The target is a DUF424 domain-containing protein from the DPANN group.

Target sequence: MELAIKIHSSYRNVVALADLDLVGKKFEQDKRQLDIRENFYQEKTITQEEAIQLLQQQADQDSTFNIVGPKAIETAKQAGVISEANTCTVDNIPFALKLA

Starting antibody Fv, with heavy chain (HC) and light chain (LC) each numbered sequentially: VH: EVQLQESGPSLVKPSQTLSLTCSVTGDPSRIKRLSWIRKFPGNKLEYMGYIDYDDSTYYHPSLKSRISITRDTSKNQYYLQLNSVTTEDTATYYCASMNGRVWGAGTTVTVSS VL: DIVLTQSPATLSVTPGDSVSLSCRASQSISTLLHWYQQKSHESPRLLIKYTNELLSGIPSRFSGSGSGTDFTLSINSVETEDFGMYFCQQLLNLPWTFGGGTKLEIK

The predicted pose of the binder on its target:
Amino acid sequence: MELAIKIHSSYRNVVALADLDLVGKKFEQDKRQLDIRENFYQEKTITQEEAIQLLQQQADQDSTFNIVGPKAIETAKQAGVISEANTCTVDNIPFALKLA
Amino acid sequence: EVQLQESGPSLVKPSQTLSLTCSVTGDPSRIKRLSWIRKFPGNKLEYMGYIDYDDSTYYHPSLKSRISITRDTSKNQYYLQLNSVTTEDTATYYCASMNGRVWGAGTTVTVSS
Amino acid sequence: DIVLTQSPATLSVTPGDSVSLSCRASQSISTLLHWYQQKSHESPRLLIKYTNELLSGIPSRFSGSGSGTDFTLSINSVETEDFGMYFCQQLLNLPWTFGGGTKLEIK
């Protein structure tokens, strides 16, 4: 299973992870939206196992996380980077923001 | 720097609740996740669970019905509560942070009549 | 749960010997494995993260290698301060599990 990822380098990195098949799509519900833009979420694709390692390494460096889609969320939960309490939905699409 | 120290009873009777405190000194703002780990007689280690800075928690599935991890940021303390203990909960209990780089000294708890 | 099997259970050596400690996983864990040392009456000490990343302050005689299911902690020229227990831990899946340990003791 492959995911889209982009690491935005800064003082504190932002790791953007999304289900590959959701990139380029937009979802709306009750004045909220998820706009899954390629230029924010996709620099490359990775497998689920590669994502787990990368997420944990980034968490060890105090990175922040922007994670969108059911496969991406499951991967991040498996990695222990986020929990169910961190997840929300827009139009039944799960997402999580884990900030500093 | 961050330092951790566990405290609580050394002896608990079966069916009671084990309550432990992890006290933080140094710079507690550095803690993003506080974990509880225990070491059984015979050197078996078990990762029990954690609490994150946003109060989200994870609990080991075998403990999920009887474990609670909480904190009080005003006191720089984290708490482990384990209900309905049995002799199989006899262990040395540790708190740890900084992704395993900082551990408390550990506290040995015996569950016995 | 992912099971980690450490071997040998006990390794008796003389200071100056070089040794290798094995950790094998029940399924592939990529490189997501940490090594801890625990001496008598002390808390665990993280030595190596992610298979081969030595923590600051850990002597260079320690090294780690492996991937997938087969991992090794190597100690080149054991010193007397190195005797104690060594544990591996996998970080691929929660619950994060530990190996049963290898005791490194003086011959």

All structures and binding changes described here were computed, and none was measured.

The first design, LC L94G in CDR-L3, was predicted to bind much more weakly than the start. The leucine had only grazed target K77, Q78 and G80, yet the variant could not be placed reliably. Glycine may have made the loop too flexible.

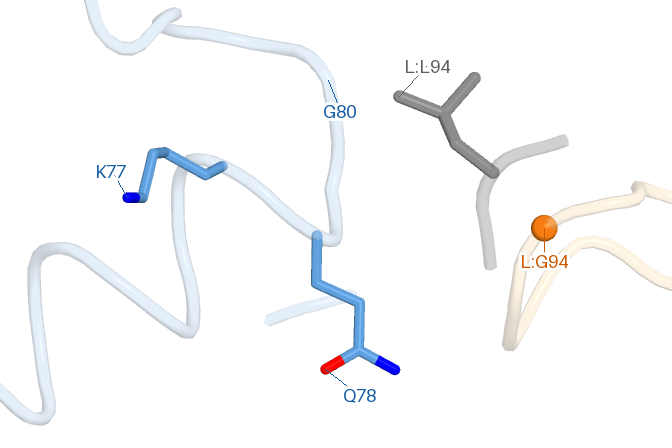
LC L94G beside target K77, Q78 and G80, with the old side chain gray, the new one orange and the target blue. In every panel, a dashed line is a polar contact in that particular model; the description keeps to bonds found in a majority of the models.

LC L92D, in the same loop, brought a large predicted loss. The leucine had packed against I52 on a target helix, and no trustworthy pose emerged without it. A carboxylate is costly to bury, so aspartate probably made a poor partner for isoleucine.

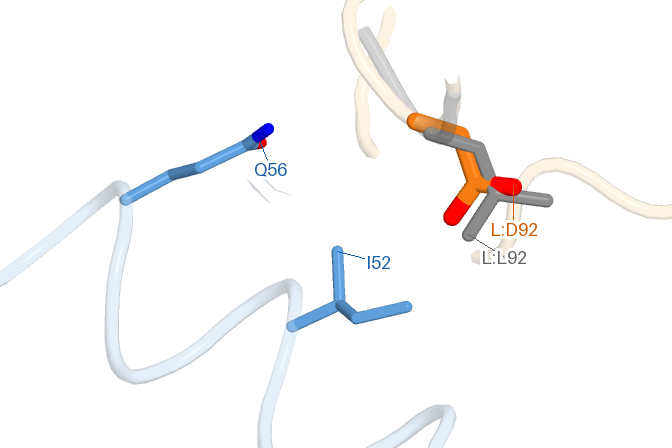
LC L92D overlaid on the incumbent's pose, with target I52 and Q56.

Pairing HC K32R in CDR-H1 with LC N93D in CDR-L3 made binding far less likely, by the model. HC K32 had brushed target D62, while LC N93 had hydrogen-bonded to target Q78. Aspartate lacks asparagine's side-chain hydrogen-bond donor, but the pose was uncertain and either swap could have been responsible.

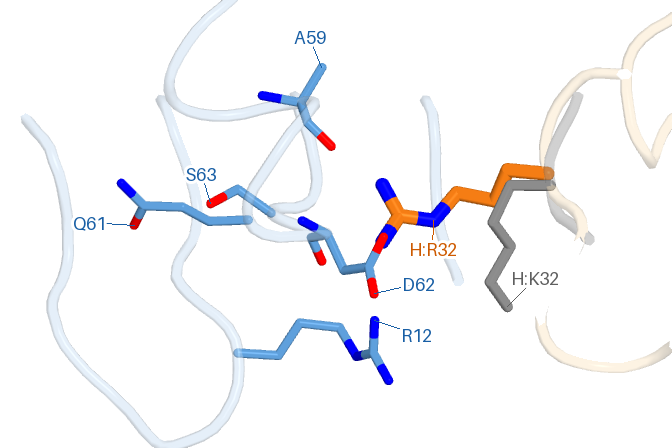
HC K32R overlaid on the incumbent's pose, with target R12, A59, Q61, D62 and S63.

With HC R33Y in CDR-H1 and LC L94A together, the modelled interface deteriorated sharply. The arginine had hydrogen-bonded to the backbone of target G80, which LC L94 also skimmed. Both swaps thus altered the surroundings of one target loop, and without a dependable pose their effects could not be separated.

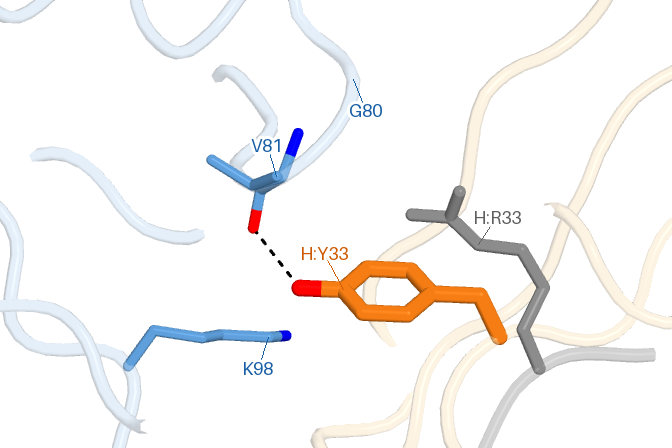
HC R33Y with target G80, V81 and K98.

LC Y50N in CDR-L2 was predicted to weaken binding greatly. The tyrosine had rested against target Q57, whereas the variant found no convincing placement. An aromatic ring offers glutamine a broad packing surface, which the small asparagine presumably could not replace.

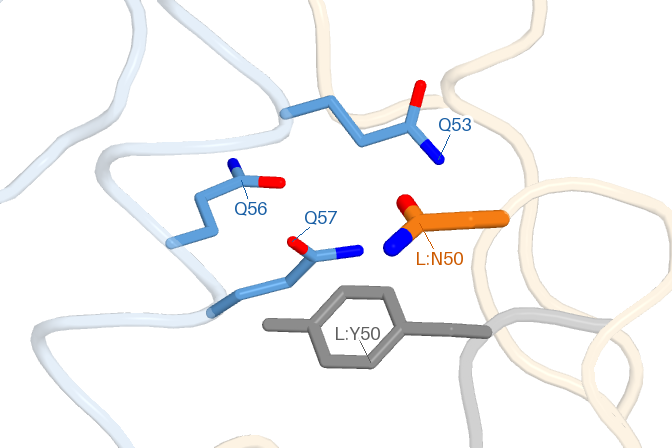
LC Y50N with target Q53, Q56 and Q57.

LC L32K in CDR-L1 also gave a large predicted loss, leaving the starting Fv as the incumbent. The leucine had packed on target Q53, and the lysine's contacts remained unresolved. Although glutamine is polar, its methylenes can support nonpolar packing, and a charge may have been unwelcome there.

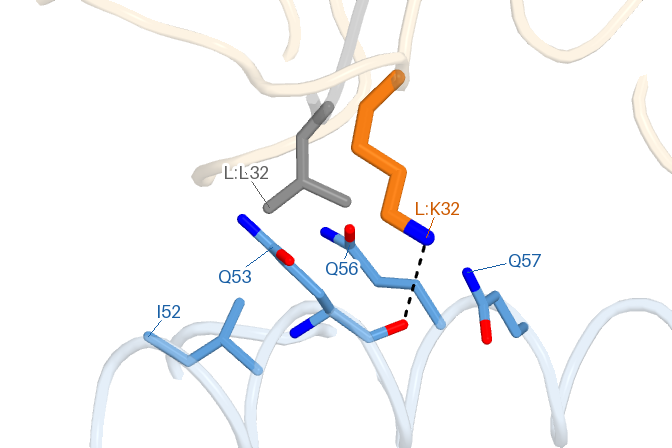
LC L32K with target I52, Q53, Q56 and Q57.

HC R33Q was predicted to bind much more tightly and became the incumbent. The hydrogen bond to the target G80 backbone disappeared, and glutamine made no lasting contact of its own. Instead, HC K32 formed a salt bridge with target D62, HC Y50 packed on target G80, and HC N99 packed on target D60. Removing the long, charged arginine may have let these residues settle against the target.

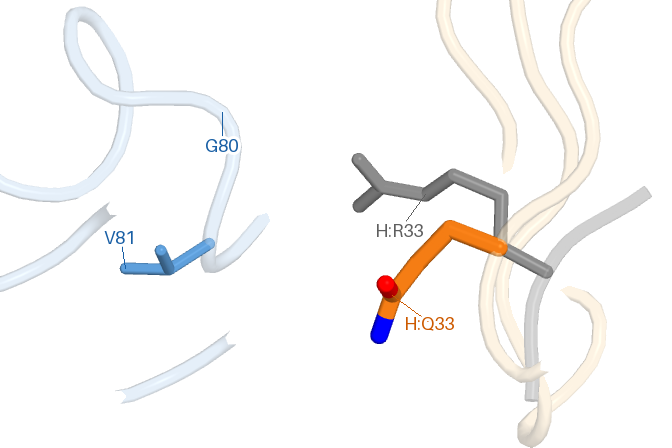
HC R33Q with target G80 and V81.

On that background, HC D52N in CDR-H2 plus LC Y50V was far less likely to bind, by the model. The aspartate had formed a salt bridge with target K98 on a strand. The tyrosine had covered target Q53 and Q57 while hydrogen-bonding to Q56. The design gave up both a charge and a ring, and its unreliable pose did not show which mattered more.

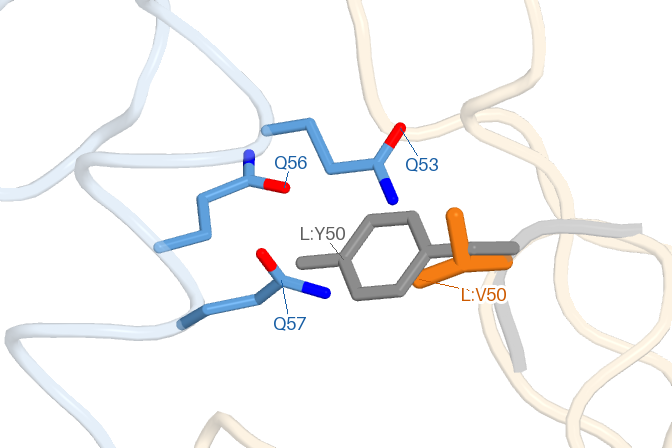
LC Y50V overlaid on the incumbent's pose, with target Q53, Q56 and Q57.

LC L32F caused a steep predicted loss. In the incumbent, the leucine packed against target I52 and Q53, but the phenylalanine design had no well-defined pose. Since lysine had also fared badly, hydrophobicity and shape may both count here, with a rigid ring too bulky to fit.

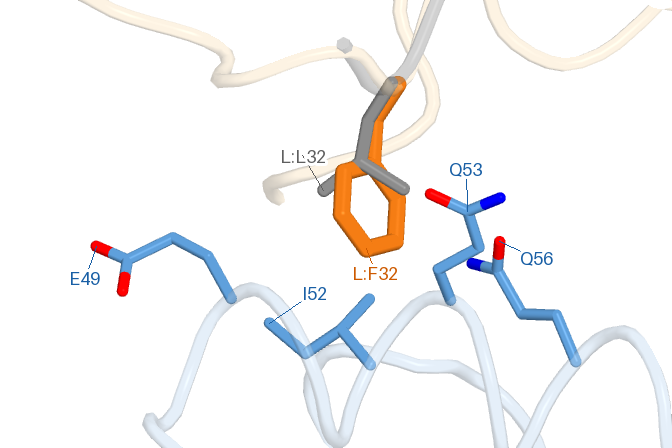
LC L32F overlaid on the incumbent's pose, with target E49, I52, Q53 and Q56.

Combining HC D52V with LC Y50N left the modelled interface much worse. Valine could not keep the salt bridge to target K98, and asparagine lacked the ring that had lain along target Q53 and Q57. The new contacts were uncertain. Because LC Y50N alone had already caused a large predicted loss, this design said little about HC D52.

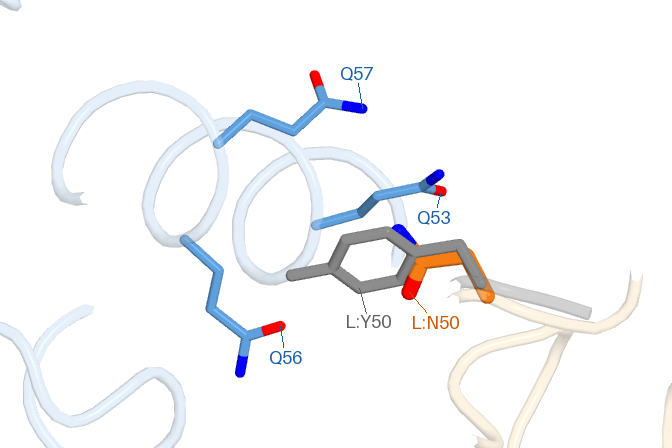
LC Y50N with target Q53, Q56 and Q57.

LC W96F in CDR-L3 was predicted to bind far more weakly. Tryptophan had packed on target G80, while phenylalanine only skirted target Q56, Q78 and A79. HC Y50 also lost its packing on target G80, HC R101 its salt bridge to target D60, and LC T31 its hydrogen bond to target Q53. The larger indole seemed to help seat both chains.

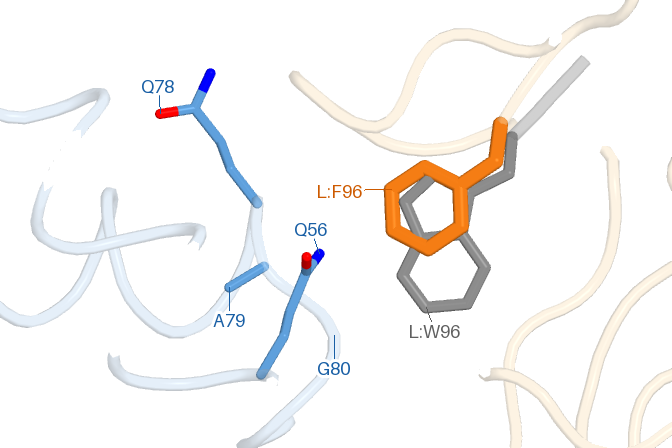
LC W96F with target Q56, Q78, A79 and G80.

For LC L94Y, the model gave a large loss. Tyrosine packed on target Q78 and G80 more fully than leucine had. HC Y53 gained packing on target A100, LC K49 a salt bridge to target D60, and LC E53 a hydrogen bond to target Q57. However, HC Y50 left target G80, and HC Y53 lost its hydrogen bond to the target L99 backbone. Those contacts may have mattered more than the new ones.

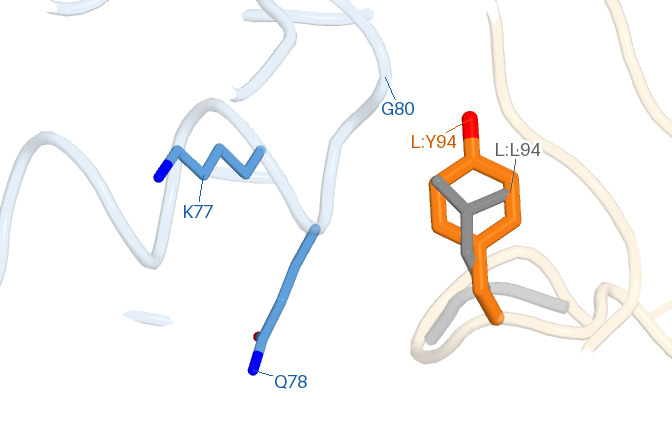
LC L94Y with target K77, Q78 and G80.

LC L91R in CDR-L3 produced a predicted gain and joined HC R33Q in the incumbent. Both leucine and arginine hydrogen-bonded to target Q56 through their own backbone, an interaction that can survive a change of side chain. The only addition was HC Y53 packing on target A100, so the contacts did not readily explain the gain.

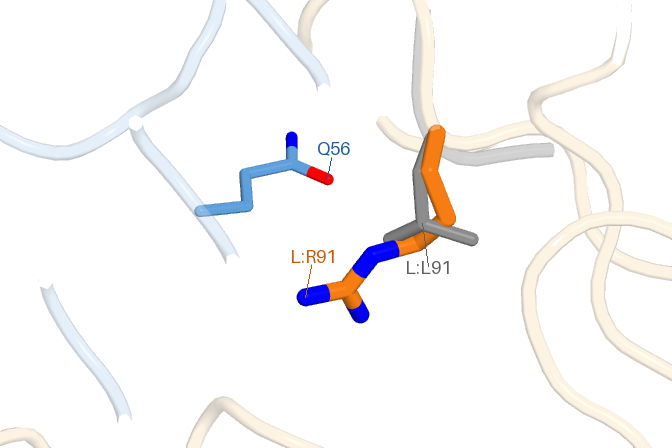
LC L91R with target Q56.

With HC Y53H in CDR-H2 and LC L32I, the modelled interface improved, and both swaps were carried forward. Histidine kept the packing on target K98 and the hydrogen bond to the target L99 backbone, while giving up packing on target L99 and A100. Isoleucine, aliphatic and leucine-sized, still packed on target I52 and Q53. LC K49 gained a salt bridge to target D60, and LC N93 and the LC L94 backbone gained hydrogen bonds to target Q78. Neither swap could be credited alone.

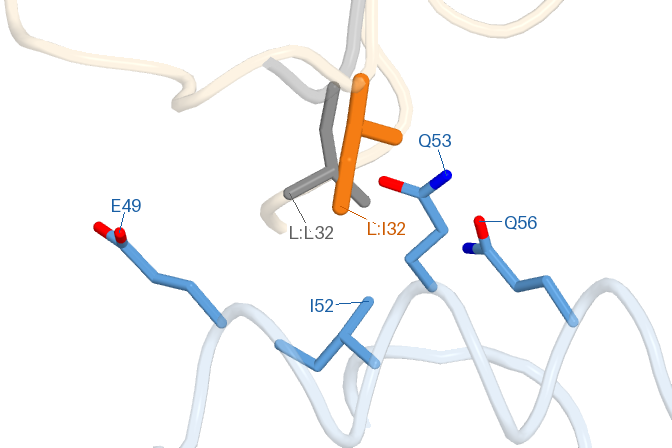
LC L32I with target E49, I52, Q53 and Q56.

HC D54T in CDR-H2 was predicted to bind much more weakly than the new incumbent. The aspartate had hydrogen-bonded to target N86 and formed a salt bridge with target K98. The threonine design could not be positioned with confidence, plausibly because a neutral hydroxyl cannot do both jobs.

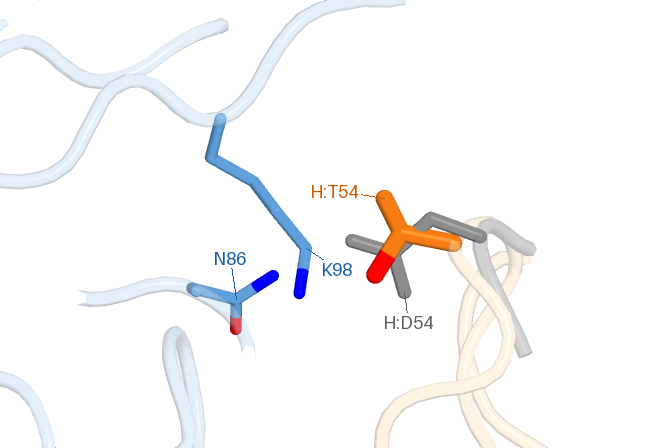
HC D54T overlaid on the incumbent's pose, with target N86 and K98.

LC L92P together with LC L94P made binding far less likely, by the model, and no credible pose remained. LC L92 had packed on target E49 and I52, while LC L94 had packed on target Q78 and hydrogen-bonded to it through its backbone. Proline restricts the backbone and lacks an amide hydrogen, so either swap could have distorted CDR-L3.

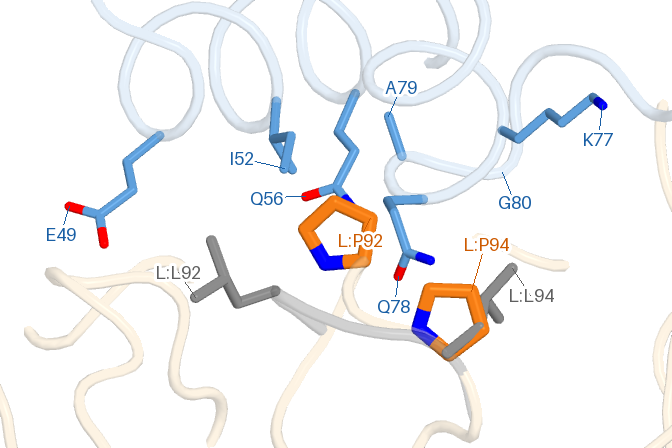
LC L92P and L94P overlaid on the incumbent's pose, with target E49, I52, Q56, K77, Q78, A79 and G80.

The best design carried HC R33Q, HC Y53H, LC L32I and LC L91R. It had a confidently modelled interface and was predicted to bind far more tightly than the start.

Final sequence: VH: EVQLQESGPSLVKPSQTLSLTCSVTGDPSRIKQLSWIRKFPGNKLEYMGYIDHDDSTYYHPSLKSRISITRDTSKNQYYLQLNSVTTEDTATYYCASMNGRVWGAGTTVTVSS VL: DIVLTQSPATLSVTPGDSVSLSCRASQSISTILHWYQQKSHESPRLLIKYTNELLSGIPSRFSGSGSGTDFTLSINSVETEDFGMYFCQQRLNLPWTFGGGTKLEIK

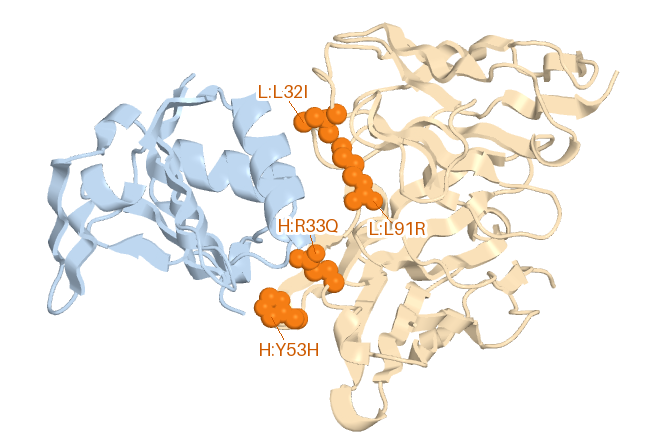
The final complex, with the target pale blue, the binder pale orange and side chains that differ from the start as orange spheres.

Along the target helix from E49 to D60, the predictions favored medium-sized aliphatic side chains at LC 32 and LC 92 against I52, and tyrosine at LC 50 across Q53, Q56 and Q57. Target D60 was met by the positive charges of HC R101 and framework residue LC K49, neither of which was varied. Around target Q78 to G80, the favored arrangement was tryptophan at LC 96 and leucine at LC 94, with LC N93 and HC Y50 supplying hydrogen bonds. Target K98 was matched by aspartates at HC 52 and HC 54, with isolated evidence only for HC 54, and by a ring at HC 53.

The model also preferred glutamine to arginine at HC 33, and arginine to leucine at LC 91, though neither new side chain made a steady target contact. It disfavored lysine or phenylalanine at LC 32, aspartate at LC 92, smaller residues at LC 50 and LC 96, glycine or tyrosine at LC 94, threonine at HC 54, and the pair of prolines in CDR-L3.